The target was an RNA 2',3'-cyclic phosphodiesterase from Hymenobacteraceae. Its binding site was a surface of strands bordered by loops, with many arginines, lysines and histidines among aromatic and aliphatic side chains.

Target sequence: MQDTVRLFVAAPLPEALKVYLDEARQEYTDDAVRHIPVQNLHLTLYFIGNVPVQEQGSIRETLRQVAQKHQPFTLELEQLEPGPKARLPRLVWARFRPNAAFTHLSQELTQVLSPTPPRQEKFIPHVTVCRFRKEGTVPRHLSIVAPVTEVLYPVNTLALWKSTLGSPHPVYSVLEEFPLGGE

The starting minibinder, 73 residues long: QDPGLSKEDVFEDLFDLIVELDEKSGTGTATVSKKDMDDFKPYEPYFTAKEIRELLAEIAAEDGVELKYDLSQ

The two are predicted to dock like this:
Amino acid sequence: MQDTVRLFVAAPLPEALKVYLDEARQEYTDDAVRHIPVQNLHLTLYFIGNVPVQEQGSIRETLRQVAQKHQPFTLELEQLEPGPKARLPRLVWARFRPNAAFTHLSQELTQVLSPTPPRQEKFIPHVTVCRFRKEGTVPRHLSIVAPVTEVLYPVNTLALWKSTLGSPHPVYSVLEEFPLGGE
Amino acid sequence: QDPGLSKEDVFEDLFDLIVELDEKSGTGTATVSKKDMDDFKPYEPYFTAKEIRELLAEIAAEDGVELKYDLSQ
């Protein structure tokens, strides 16, 4: 039986942003709302999924090559909001303003890592901060939380993340970081 | 503008369901009802029901949980 590992490509958050998001999401404190562990917060670029362990080397080399071709960029936080549908929310995410550098990076990662043609062409950058518990009633008055002052997310690296099952949350760990601009 | 869902966004929601159903049964079995599947309807613009079931099966297998469906509920 072949050993597998669940992988995804994401940018880790700067500590200042983690502090801000943890404070801002307190507006969503309720018995039915689970806050994502701070160490699990991330900006997803591409979900790889389960792969044989021996494929990690080629994935890391591909990520290194992609990272060398893309420059660091800065995202601007727009707001925290319920999603994916405001009337039928399953999560709360922090959305950032559309950003061409983010879109180009996500698109190239999809093209080089996907075994099939991509279906999604554009991505709005976001970080999921809360999920709803299955047993609770979704809160009725989920508000939008907008920053009072500009909140920036400098993205200087992409990383290969590993996901393993754990209780009560998945355990995420960074396997390798790849600086943008690389060289 | 809709941010667009990744499989990672959906994975945690499906993982939470499997854990909750397993804990509720206490038998190492997660039985997914029609109501449970209907709760994932907001994901339909992004992922088909088949893709959701495939991800549920993947999670259950890795967690050592037997996955069953009772869509009559």

The binder laid helix 1 across the site, with further contacts from its N-terminal loop and helices 2 and 3. All structures and binding outcomes here were computed, with no experimental measurements behind them. Edited residues belong to the binder, and the partners they touch belong to the target.

## Round 1: Glu8Tyr and Asp9Ser

In helix 1, Glu8 hydrogen-bonded to target His42, Thr44 and Tyr172, and Asp9 to His126 and Thr128. Once Glu8Tyr and Asp9Ser were introduced, the design became a far weaker binder in the prediction. It could not be placed reliably on the target. Tyrosine may have been too bulky or serine too short, but their effects could not be separated.

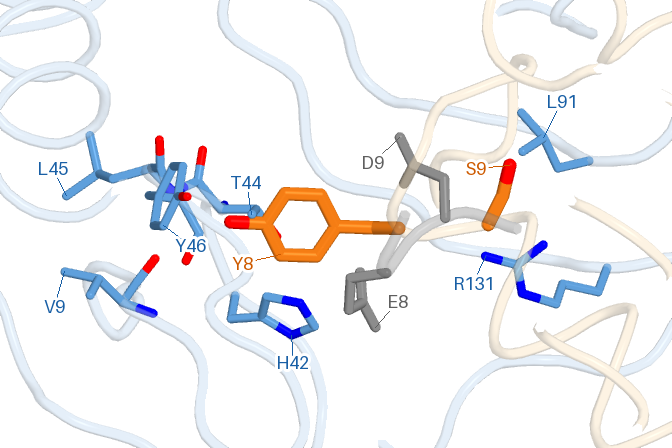
Glu8Tyr and Asp9Ser overlaid on the earlier pose near target His42, Thr44 and Arg131, with old side chains gray, new ones orange and target residues blue. Here and below, any dashes link polar atoms that lie close in one sampled model; some don't hold up in repeat predictions, and the text doesn't count them.

## Round 2: Asp9Lys and Asp13Glu

Asp9Lys reversed the charge beside target His126 and Thr128, while Asp13Glu lengthened an acid paired with Arg90. My read of the prediction was a large loss in affinity. No dependable pose emerged. I suspected the lysine, placed near target Arg131, though it was never tested alone.

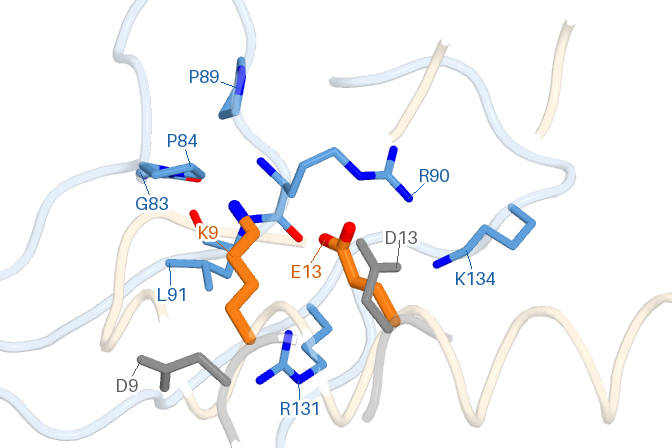
Asp9Lys and Asp13Glu overlaid on the earlier pose near target Arg90, Leu91 and Arg131.

## Round 3: Phe11Arg

Phe11Arg replaced a helix 1 ring that rested against target Arg6. The variant was predicted to bind far more weakly than the incumbent, still the starting design. Its placement was uncertain, but repulsion between the arginines was a plausible cause.

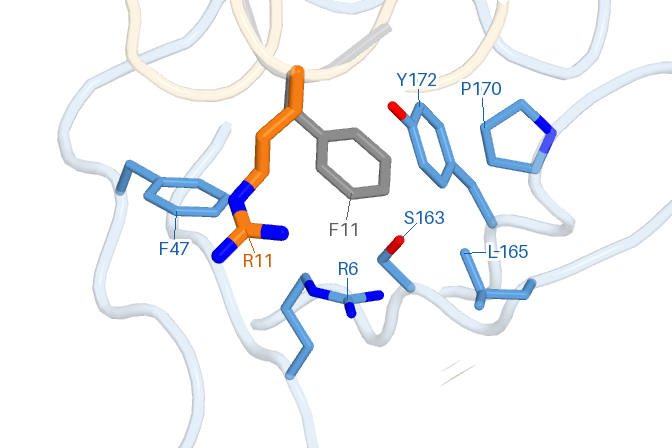
Phe11Arg overlaid on the earlier pose near target Arg6, Phe47 and Leu165.

## Round 4: Ser6Thr and Phe15His

Ser6, in the N-terminal loop, grazed target Thr44, and Phe15, in helix 1, lay against Leu165 and Pro170. Under Ser6Thr and Phe15His, predicted affinity moved upward, and this variant became the incumbent. His15 kept the Leu165 contact and hydrogen-bonded to the backbone of target Gly166, while Thr6 only brushed His126. The new bond may have helped, but the gain belonged to the pair.

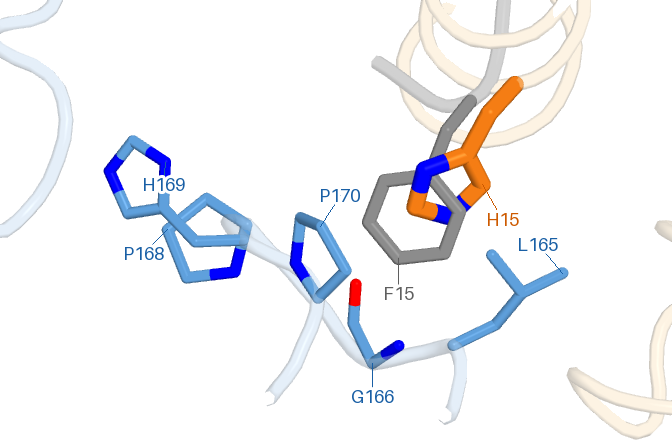
Phe15His beside target Leu165, Gly166 and Pro170.

## Round 5: Asp16Lys

Asp16, in helix 1, formed salt bridges with target Arg34 and Arg131. The Asp16Lys edit sharply decreased computed affinity. No convincing pose remained, probably because a positive charge now faced the arginines that the acid had complemented.

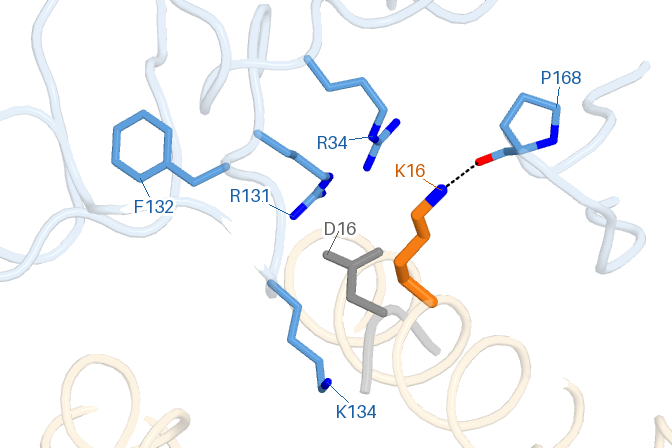
Asp16Lys near target Arg34, Arg131 and Lys134.

## Round 6: Glu62Ser

From helix 3, Glu62 paired with target Arg6 and hydrogen-bonded to the Leu165 backbone. With Glu62Ser in place, the design became a weaker binder in the model. Serine hardly reached Leu165, and binder Ile59 lost its contact there too. The position seemed to need glutamate's reach, its charge, or both.

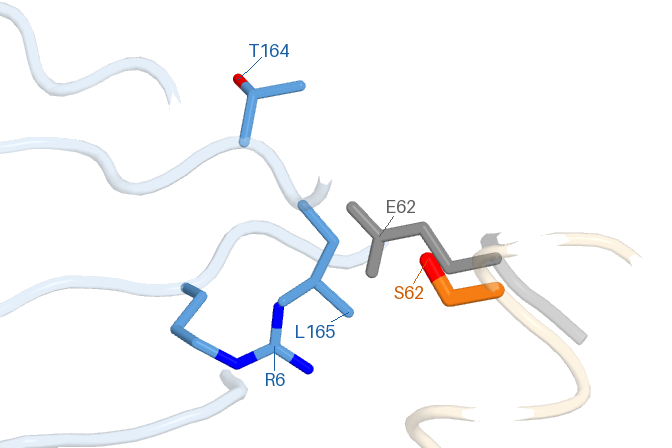
Glu62Ser near target Arg6, Thr164 and Leu165.

## Round 7: Lys24Leu and Tyr43Phe

Lys24 in helix 1 and Tyr43 in helix 2 made only glancing contact with target Glu135 and Arg90, respectively. I read the prediction for Lys24Leu with Tyr43Phe as a loss in affinity. The replacements touched the same partners just as lightly, and binder Glu58 even gained a salt bridge to Arg6, so the contacts did not explain the drop.

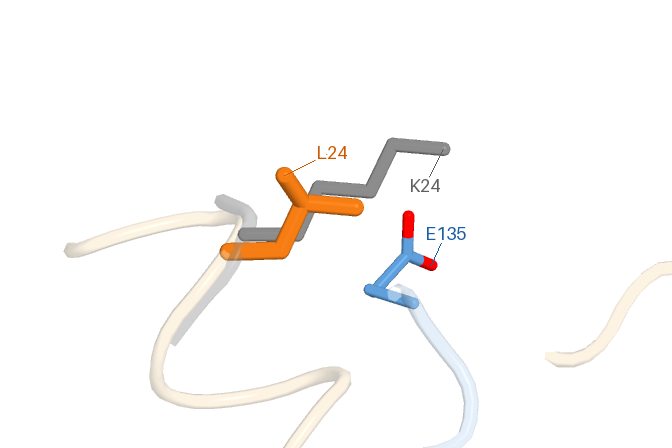
Lys24Leu beside target Glu135.

## Round 8: Asp63Leu

Asp63Leu replaced a helix 3 acid that skimmed target Leu165 and Gly166. The variant was predicted to bind more strongly than the incumbent and took its place. Leu63 settled against those same residues, suggesting that this loop surface suited a hydrocarbon better than a carboxylate, which is costly to strip of water. Binder His15 also reached His169, and binder Glu58 paired with Arg6.

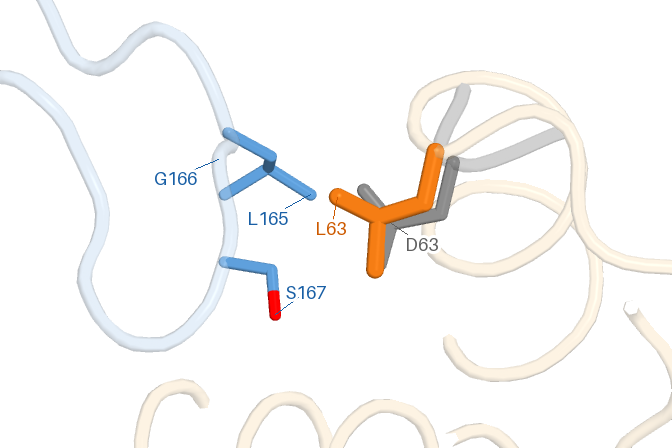
Asp63Leu beside target Leu165, Gly166 and Ser167.

## Round 9: Lys7Glu

Lys7, early in helix 1, leaned on target Phe47. Under Lys7Glu, modelled affinity moved downward. Glu7 still touched the ring, but the binder's own Phe47 lost contact with it, and binder Asp9 lost its hydrogen bond to Thr128. A long, positively charged side chain probably suited the aromatic neighbour better than an acid did.

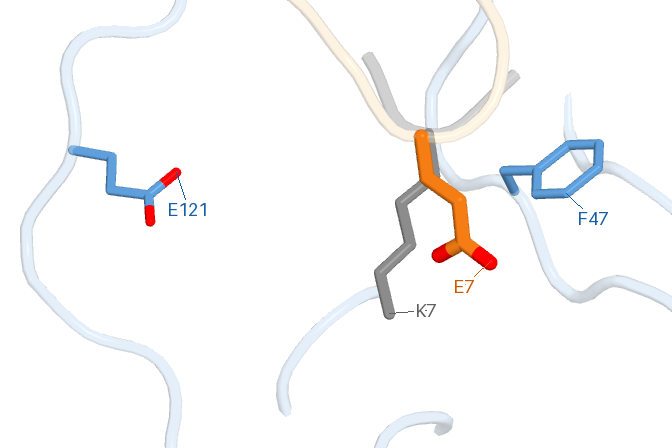
Lys7Glu near target Phe47 and Glu121.

## Round 10: Phe11Ile

By now Phe11 touched target Arg6, Phe47 and Leu165. The Phe11Ile edit did not appreciably alter predicted affinity and was not kept. Ile11 retained only target Phe47, while other contacts came and went. Set beside Phe11Arg, this suggested that the position needed a hydrophobic side chain, though not necessarily a ring.

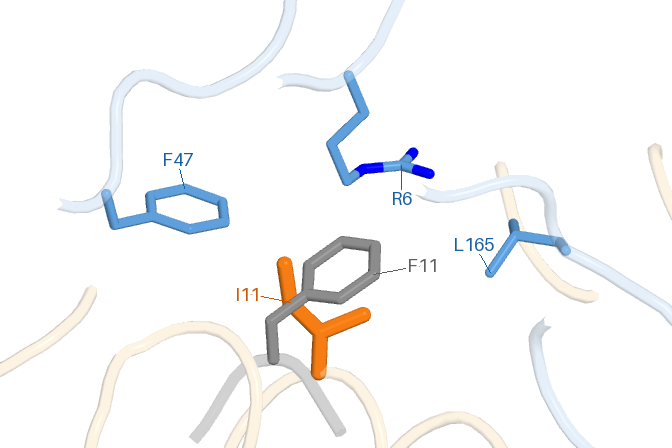
Phe11Ile among target Arg6, Phe47 and Leu165.

## Round 11: Lys24Phe

In this incumbent, Lys24 made a salt bridge with target Glu135. Once Lys24Phe was introduced, the design was expected to be a far weaker binder. Phe24 found no lasting partner, and binder Pro3 slipped away from His126. Losing the charge pair probably contributed, and the earlier variant carrying leucine here had also fared worse.

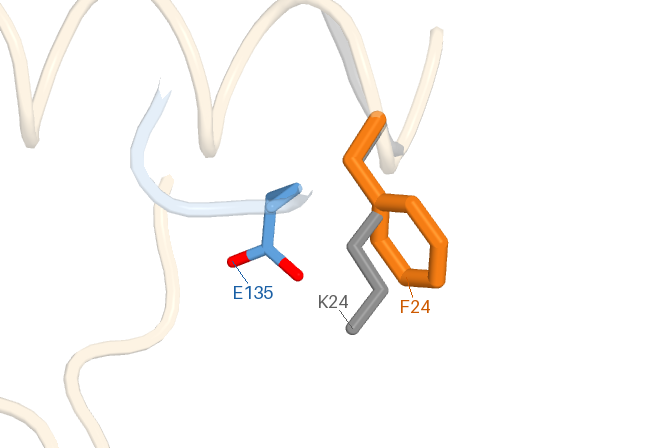
Lys24Phe near target Glu135.

## Round 12: Lys7Val and Glu58Gln

Lys7 lay against target Phe47, while Glu58, in helix 3, paired with Arg6 and hydrogen-bonded to Asn50. My read on Lys7Val with Glu58Gln was a large loss in computed affinity. Val7 still met target Phe47, but Gln58 gave up the salt bridge and only grazed Asn50. The missing charge was a plausible cause, although valine, which favors helices less than lysine does, could have shared the blame.

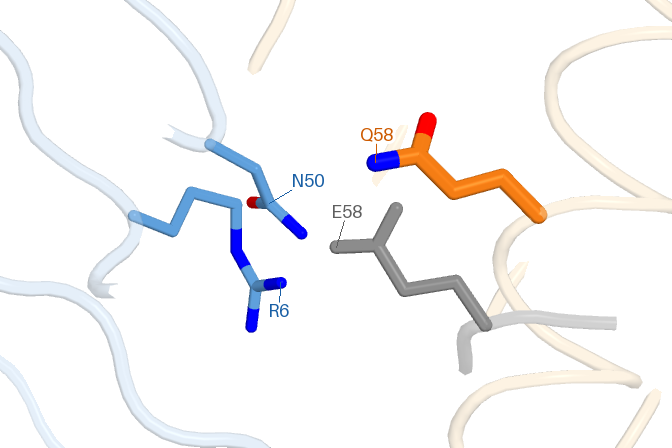
Glu58Gln near target Arg6 and Asn50.

## Round 13: Glu8Gln

Glu8Gln neutralized the side chain that hydrogen-bonded to target His42, Thr44 and Tyr172. This binder was predicted to bind more strongly than the incumbent and was carried forward. Gln8 kept the bond to Tyr172 and nestled against target Phe8, Thr44 and Phe47, while the backbone of binder Asp9 gained a hydrogen bond to Arg131. An amide was probably cheaper to bury among these rings than a charge, even at the expense of some hydrogen bonding.

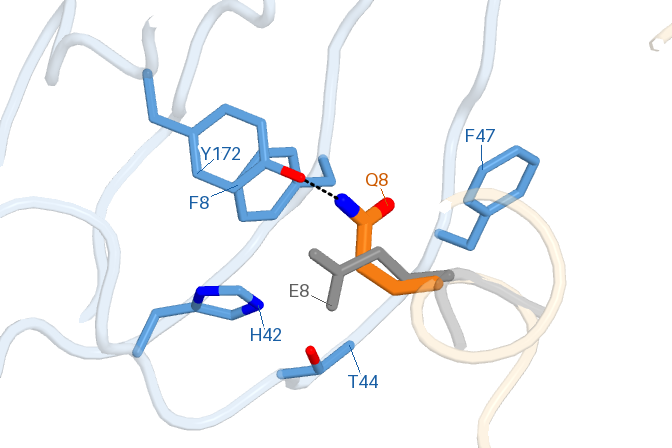
Glu8Gln among target Phe8, His42, Thr44, Phe47 and Tyr172.

## Round 14: Ile59Val

Ile59, in helix 3, rested on target Leu165. Under Ile59Val, predicted affinity hardly moved, and the incumbent stayed. Valine made the same contact, so the extra carbon appeared dispensable.

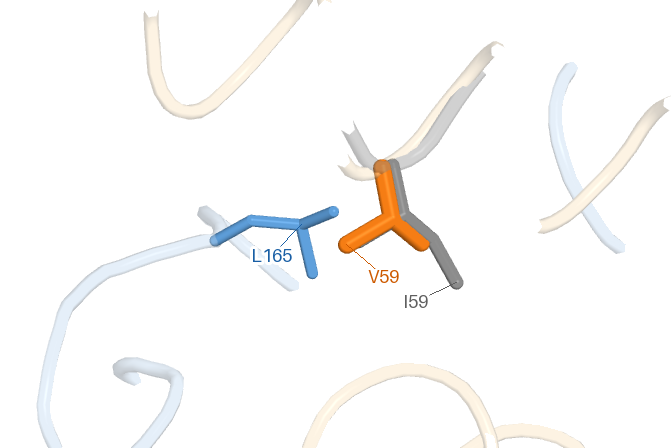
Ile59Val beside target Leu165.

## Round 15: Thr6Ser and His15Phe

Thr6Ser and His15Phe restored the starting residues at these positions. Thr6 had touched target Thr44, and His15 had lain along Leu165, His169 and Pro170 while bonding to Gly166. The edits left computed affinity essentially unaltered and were not retained. Ser6 still met Thr44, and Phe15 lost the hydrogen bond but added Pro168. Broader packing may have compensated, and the advantage seen in round 4 apparently depended on the rest of the sequence.

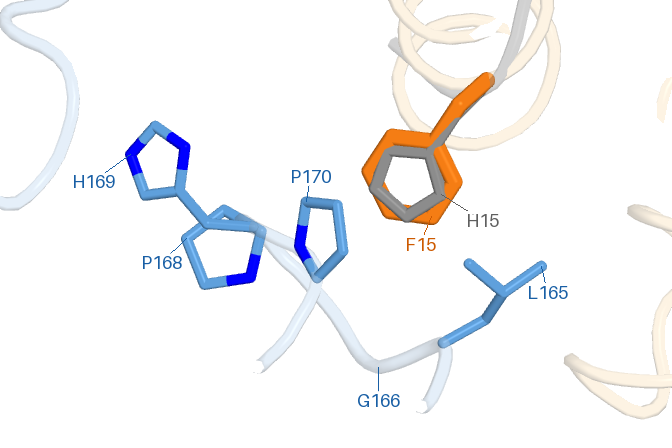
His15Phe beside target Leu165, Gly166, Pro168, His169 and Pro170.

## Round 16: Glu23Val

Glu23, late in helix 1, formed salt bridges with target Arg34 and Arg133. With Glu23Val introduced, the binder was predicted to be neither tighter nor weaker, so the incumbent remained. Val23 had no persistent partner. Those salt bridges apparently added little, perhaps because water competed for them.

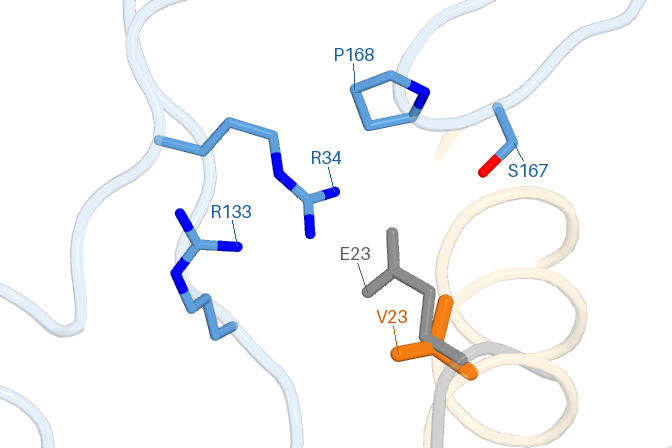
Glu23Val near target Arg34 and Arg133.

## Round 17: Thr6Ser and Lys7Phe

Thr6 sat against target Thr44, and Lys7 against target Phe47. I read Thr6Ser with Lys7Phe as a loss in predicted affinity. Those contacts survived and Ser6 added Phe123, but binder Gln1 let go of Arg95, and binder Pro3 of Trp93 and Arg95. The same losses had been tolerated in round 15, which also included Thr6Ser, so suspicion fell on Lys7Phe, though it was not isolated.

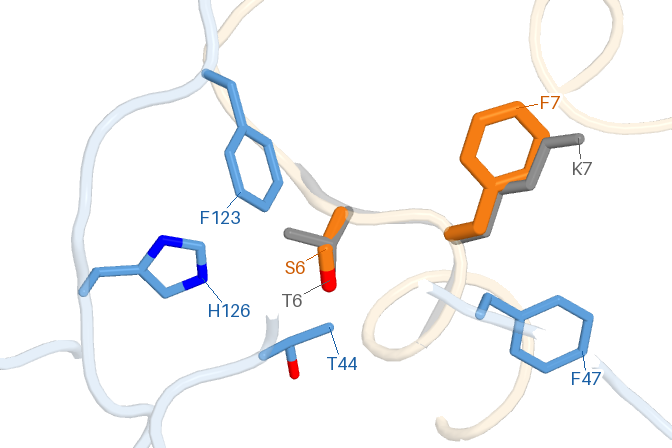
Thr6Ser and Lys7Phe near target Thr44, Phe47, Phe123 and His126.

## The best design

The round 13 variant ranked highest, carrying Ser6Thr, Glu8Gln, Phe15His and Asp63Leu. It was predicted to bind far better than the start, with a confidently modelled interface.

Its sequence: QDPGLTKQDVFEDLHDLIVELDEKSGTGTATVSKKDMDDFKPYEPYFTAKEIRELLAEIAAELGVELKYDLSQ

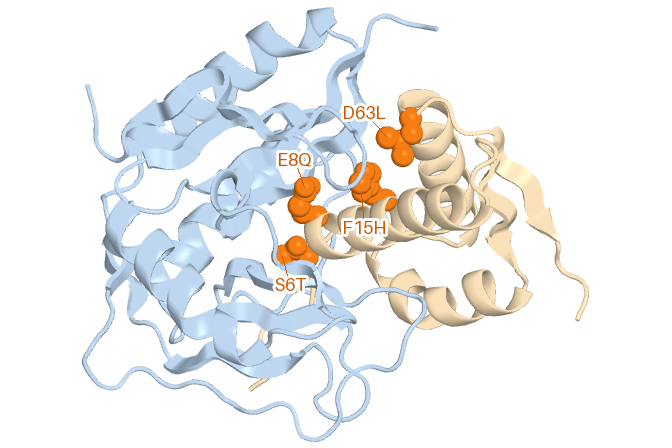
The final complex, with the target pale blue, the binder pale orange and side chains that differ from the start as orange spheres.

## What this target wants

The predictions favored acids facing the target's arginines, most clearly binder Asp16 by Arg131 and Glu62 by Arg6. Support for keeping binder Asp9, Asp13 and Glu58 came only from their contacts and from paired edits. Among the target's aromatic rings, binder position 8 did better with neutral glutamine, and against target Leu165 and Gly166, position 63 did better with leucine than with an acid.

Elsewhere on the binder, the models preferred a hydrophobic residue at 11, lysine at 7 against target Phe47, and lysine at 24 by target Glu135. They tolerated valine at 23 or 59 and, in the final background, serine at 6 together with phenylalanine at 15. They argued against positive charge at 11, 16 and probably 9, an acid at 7, a hydrophobic replacement at 24, and a short neutral side chain at 62.